# Binder edits against a Sphingomonas phage tail protein

The target is a phage tail protein from an unclassified Sphingomonas.

Target sequence: MTKTIYSIGCVHVETGKSLPPTLTITADGIVESGGWTNPTLSKHIYITPPEDGVQGYDFVADEPDGMVIQVLTPVKTTYTDRQEDWVTAVAIHSATNTVTVTLAVSVTVP

Starting binder: SMEEEMREIREEAAEIRAQDEEFVREQREWLREFMRRFGGNFRSFEEFRREFMRNYREFMREFRRRHLGQ

The predicted pose of the binder on its target:
């Protein structure tokens, strides 16, 4: 069963110079037990672009089957996405917090 | 190295019977305070992982001292 991870510690976003531009999102977080698999981001889908320019994602993983040791366990994912032209920030959601990374407003990217 | 550290932590937790409701409760409160203190958006992944592992192992050590004696 895929579920949102417990908490996010660090998010990094790298913008690509390609056409169309890309986002590479790396996120580190914590789950409350061992045995979680397939950490990834689940992209929010919008009928119309949000007015605040924030593209949302849920940091998710598949929860373990059966008995597990309930120790806090780090998880990490790297996710590549196309940067829609309206996107000015990304927000990564967990069960307990949200980390928002504002992207550069300039059209000049590294 | 991170995988080995996590293995060691799991072995330590097994000794304290990780299904203990008190352990889970204290662990959640510890994590909430850790994230509040460190802001939840570390400058680098290495910094996050290093600080998390150091502090969590200390929490484990303190919990074991209080509940397993010695």

All structures and binding effects here are computational predictions, not experimental measurements.

## L31K and F42A

Binder Leu31, in helix 2, rests against target Tyr6, Ile30 and Leu72, while loop residue Phe42 lies on target Gly9 and Cys10. Together, L31K and F42A are expected to lower affinity, so the starting design remains the baseline, the best so far.

Lys31 loses target Ile30 and forms a salt bridge to Glu32, replacing that of binder Arg28. Ala42 keeps only the backbone hydrogen bond to Gly9. Lost hydrophobic packing at either position could be responsible.

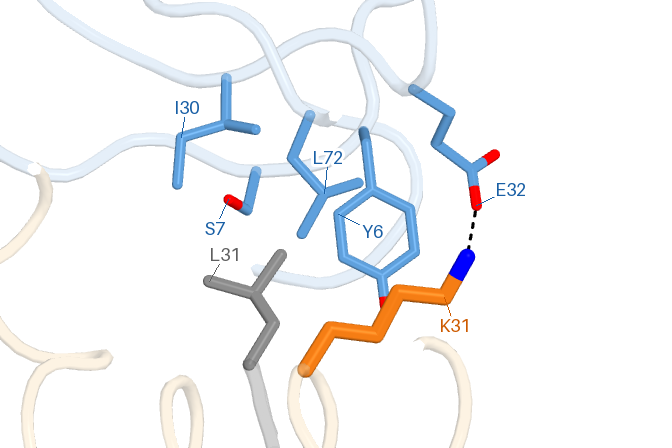
L31K beside target Tyr6, Ile30, Glu32 and Leu72, with the old side chain gray, the new one orange and the target blue. Dashes in these pictures mark polar contacts in a single prediction; the text counts only contacts that most of the models share.

## E22N

Glu22, in binder helix 2, has no lasting contact with the target. The predicted change in binding for E22N is a large increase, and this mutant becomes the baseline.

Asn22 also stays clear of the target. Elsewhere, binder Arg10 gains target Val71 and Thr73, while binder Phe52 leaves Pro74. Removing a negative charge may help indirectly, but the contacts do not explain the gain.

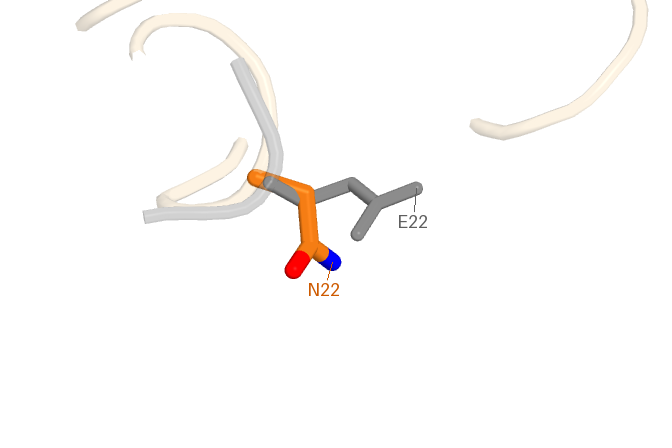
E22N, with no target residue near enough to draw.

## R17L and R28K

Binder Arg17, in helix 1, hydrogen-bonds to target Gln70; Arg28, in helix 2, touches target Tyr6 and pairs with Glu32. Once R17L and R28K are made, the binder is predicted to grip more tightly, and both edits join the baseline.

Leu17 packs against Gln70, and Lys28 preserves the arginine's contacts. Binder Met35, Phe52 and Tyr56 gain target Gly9, Pro74 and Val71, respectively, although Arg10 releases Thr73. Broader packing may account for the improvement, but neither edit can be credited separately.

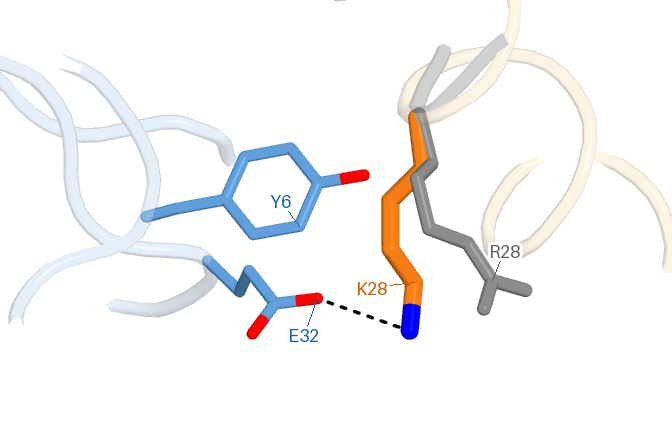
R28K beside target Tyr6 and Glu32.

## R10M and F45Y

Binder Arg10, in helix 1, touches target Val71. Phe45, in helix 3, nestles among target Cys10, His12, Thr26, Ala27, Asp28 and Lys76. R10M with F45Y is expected to lower affinity sharply, and both are discarded.

Met10 adds target Thr73, but Tyr45 retains only Asp28 and Lys76, and binder Arg43 loses its backbone hydrogen bond to His12. The added hydroxyl may not fit where the phenylalanine sits.

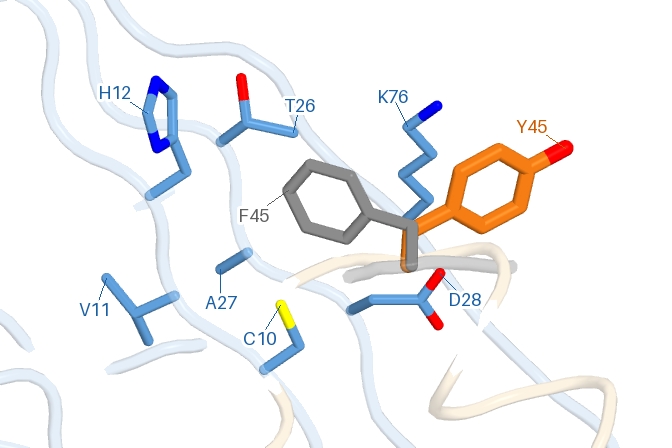
F45Y among target Cys10, His12, Thr26, Ala27, Asp28 and Lys76.

## R10M

This mutant changes only binder Arg10, the neighbor of target Val71. The computed effect of R10M is a decrease in binding, so arginine stays.

Met10 again touches Val71 and Thr73, while binder Met35 loses target Gly9 and binder Asn41 loses Val11 and Val99. The local contacts offer no clear cause. The milder loss does suggest that F45Y adds harm in the preceding mutant.

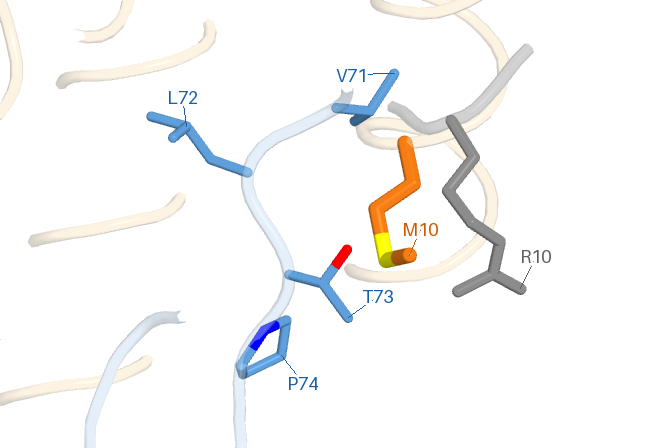
R10M beside target Val71 and Thr73.

## Q27F

Binder Gln27, in helix 2, hydrogen-bonds to the backbone of target Gln70 and leans on Leu72. With Q27F, the modelled grip is far looser than the baseline's, and the edit is dropped.

No reliable binding arrangement emerges. Phenylalanine cannot supply the hydrogen bond, and its ring may crowd the target backbone.

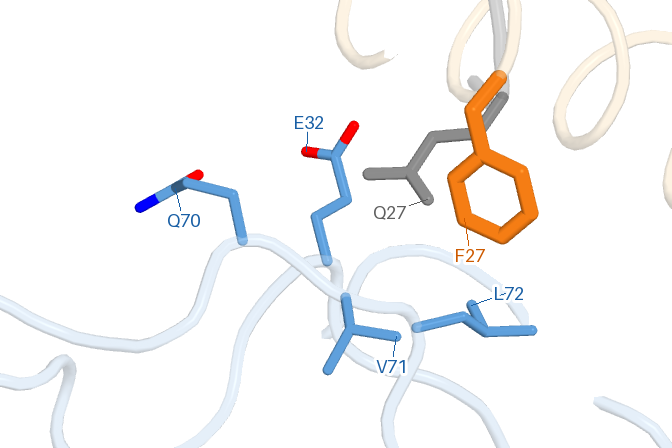
Q27F near target Gln70, Val71 and Leu72.

## R49W

Binder Arg49, in helix 3, forms a salt bridge with target Asp28 and touches Pro74. R49W is expected to lower affinity and is not kept.

Trp49 hydrogen-bonds to Asp28 and packs against Ile30 and Pro74, and binder Arg10 gains target Leu72 and Thr73. However, binder Met35 and Phe42 both leave target Gly9. The new contacts apparently cannot repay the lost charge pairing and the disturbance at Gly9.

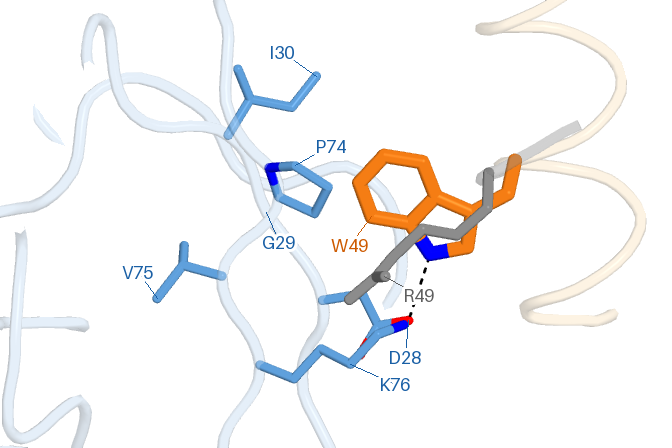
R49W beside target Asp28, Ile30 and Pro74.

## S44R

Ser44, in the binder loop, only grazes target Cys10 and His12. For S44R, essentially no change in binding is predicted, and the baseline stands.

Arg44 makes the same glancing contact, suggesting a peripheral position with room for a long, charged side chain but little for it to hold.

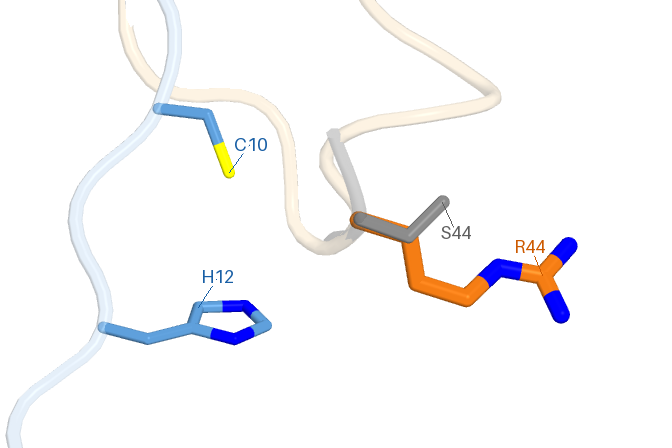
S44R near target Cys10 and His12.

## F48L and R49I

In binder helix 3, Phe48 covers target Gly9, Asp28, Gly29 and Ile30, while Arg49 pairs with Asp28 and touches Pro74. Once F48L and R49I are made, the binder is predicted to hold the target far more loosely. Neither is retained.

The model cannot place this mutant with confidence. Glycines leave backbone exposed, which a flat ring probably covers better than leucine, and isoleucine cannot form the salt bridge. Either loss may matter.

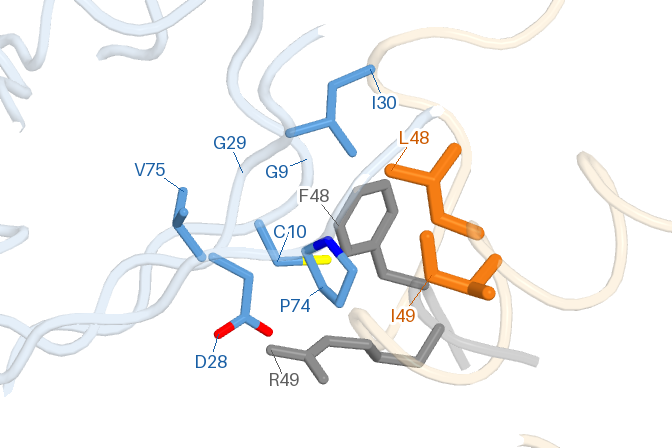
F48L and R49I near target Gly9, Asp28, Gly29, Ile30 and Pro74.

## Y56R

Binder Tyr56, in helix 3, lies against target Val71 and Leu72 and hydrogen-bonds to the Leu72 backbone. Y56R is expected to reduce affinity greatly, so tyrosine remains.

Arg56 finds no stable partner. Binder Gln27 picks up the backbone bond, and helix 1 contacts shift: Ile9 gains target Val71, but Met6, Arg10 and Leu17 lose Pro74, Val71 and Gln70, respectively. A charge is probably unwelcome beside this hydrophobic patch.

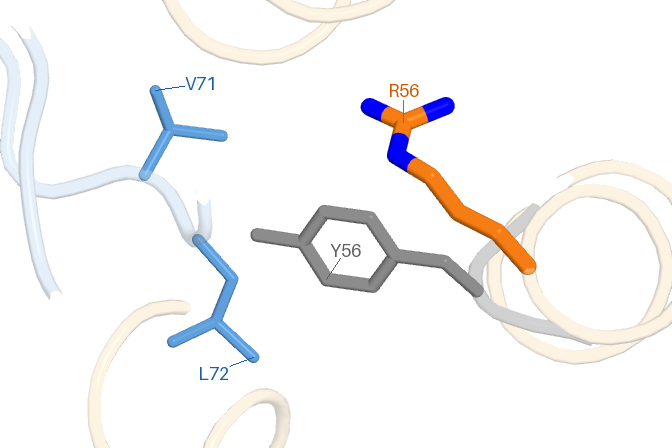
Y56R near target Val71 and Leu72.

## R10M and A13G

Arg10 and Ala13, in binder helix 1, both touch target Val71. Computed binding is about unchanged for R10M with A13G, and the baseline is kept.

Met10 contacts target Ile69 and Val71, Gly13 scarcely reaches Val71, and binder Ala14 gains Ile69. Since R10M alone is unfavorable, glycine may compensate by letting the helix settle differently.

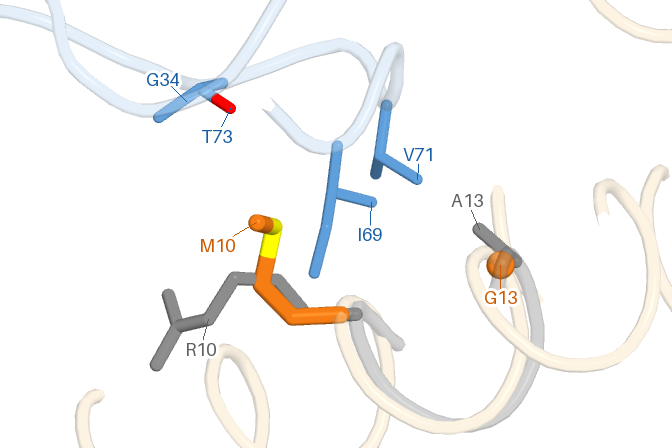
R10M and A13G near target Ile69 and Val71.

## L31N and R43T

Binder Leu31 sits against target Tyr6, Ile30 and Leu72; the backbone of loop residue Arg43 hydrogen-bonds to target His12. With L31N and R43T, the predicted grip is much looser than the baseline's, and both are set aside.

Asn31 gains a hydrogen bond to target Ser7 but, like Lys31, loses Ile30. Thr43 disengages, and binder Asn41 and Phe42 lose their bonds to the target backbone. A polar residue on a hydrophobic patch and a displaced loop are both plausible causes.

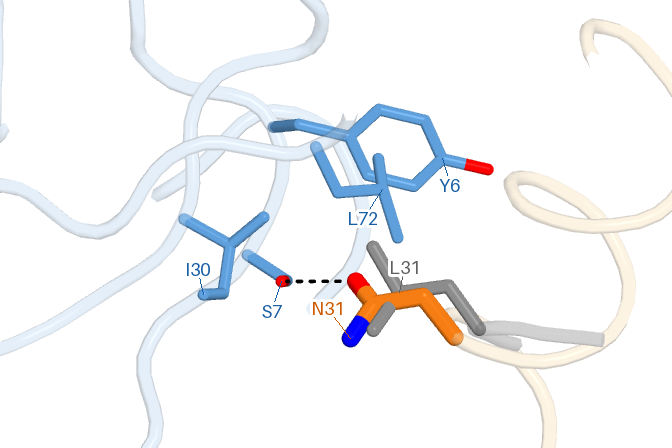
L31N beside target Tyr6, Ser7, Ile30 and Leu72.

## Y56M

Binder Tyr56 provides packing against target Val71 and Leu72 and a hydrogen bond to the Leu72 backbone. Y56M is expected to leave affinity roughly intact, and the baseline does not change.

Met56 only brushes Val71, while binder Gln27 takes up Val71 and the backbone bond. The ring and hydroxyl thus seem dispensable. Because Gln27 also supplies that bond in Y56R, methionine's advantage over arginine probably lies in being nonpolar.

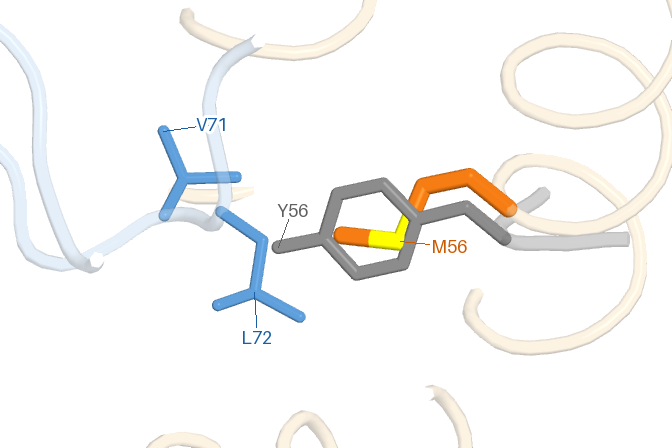
Y56M near target Val71 and Leu72.

## N41I and F48Q

Binder loop residue Asn41 hydrogen-bonds to the backbone of target Val11 and touches Val99; Phe48 spans target Gly9 and Asp28 through Ile30. The prediction for N41I with F48Q is a decrease in binding, so neither is carried forward.

Ile41 drifts from the target, Gln48 touches only Cys10, and binder Phe42 loses Gly9. Weaker loop anchoring, lost aromatic packing or both may explain the result.

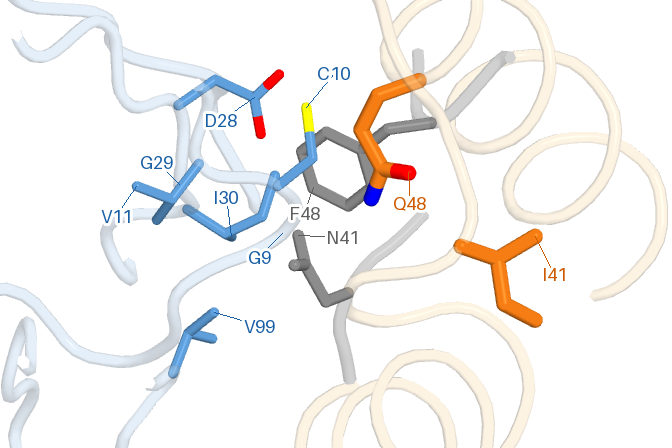
N41I and F48Q near target Gly9, Cys10, Val11, Ile30 and Val99.

## F45L and F48I

Binder Phe45 and Phe48, a helical turn apart, together cover target Gly9, Cys10, His12, Thr26 through Ile30, and Lys76. Once F45L and F48I are made, the modelled hold is far weaker, and the pair is rejected.

No trustworthy complex is obtained. Both replacements are hydrophobic, so size and flat shape probably matter at one or both positions.

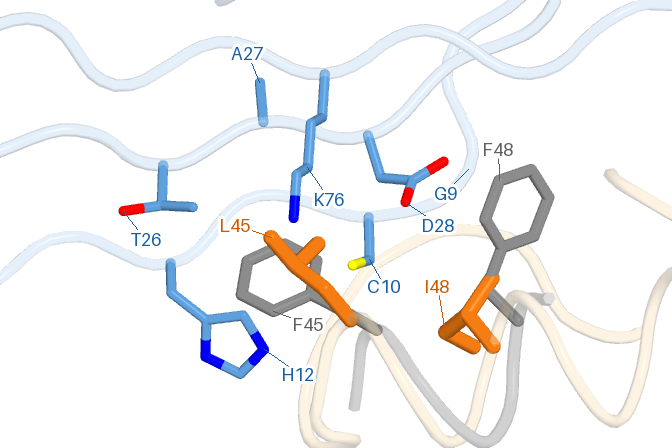
F45L and F48I near target Gly9, Cys10, His12 and Asp28.

## F52I

Binder Phe52, in helix 3, meets target Ile30, Leu72 and Pro74. F52I is expected to lower affinity, and phenylalanine is retained.

Ile52 keeps Ile30 and Leu72 but not Pro74. Binder Arg10 gains target Leu72 and Thr73, while binder Lys28 loses its salt bridge and Met35 and Phe45 lose some packing. The smaller side chain probably underfills the site.

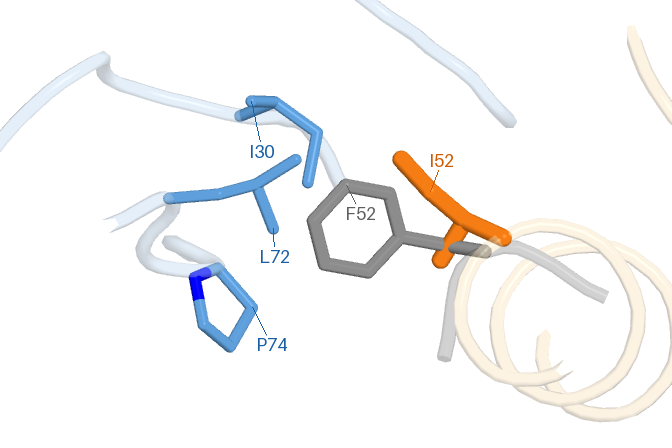
F52I beside target Ile30, Leu72 and Pro74.

## F52N

Here a small polar residue replaces binder Phe52 against target Ile30, Leu72 and Pro74. The computed change in binding for F52N is a large decrease, and the baseline stays.

The binder's position becomes uncertain. The order of phenylalanine, then isoleucine, then asparagine suggests that this site rewards both bulk and hydrophobicity.

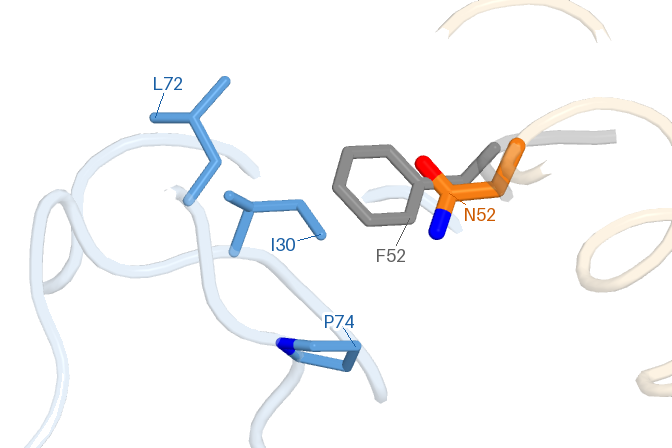
F52N laid onto the baseline's pose, beside target Ile30, Leu72 and Pro74.

## What the predictions favor

The best design carries R17L, E22N and R28K and is predicted to bind far better than the starting binder.

Final binder: SMEEEMREIREEAAEILAQDENFVREQKEWLREFMRRFGGNFRSFEEFRREFMRNYREFMREFRRRHLGQ

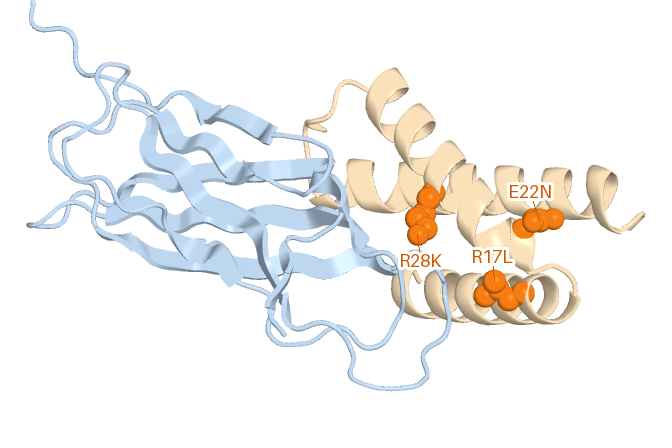
The final complex, with the target pale blue, the binder pale orange and the changed side chains as orange spheres.

The predictions favor aromatic packing across the target's strands: binder Phe45 near target Cys10 and Ala27, Phe48 over Gly9 and Gly29, and Phe52 on Ile30, Leu72 and Pro74. Binder Leu31 extends this hydrophobic face. The evidence is clearest for Phe52, since the others change only in paired edits.

Around this core, the models favor binder Gln27 bonding to the target Gln70 backbone, Arg49 pairing with Asp28, Lys28 pairing with Glu32, and the Asn41 to Arg43 loop bonding along Gly9 to His12. They also prefer asparagine to glutamate at binder position 22, away from the interface, and leucine at 17, at least alongside Lys28.

Binder position 44 tolerates arginine, and position 56 accepts tyrosine or methionine. The changes to avoid are a positive charge at 56, smaller or more polar core residues, and bulky rings in place of Gln27 or Arg49.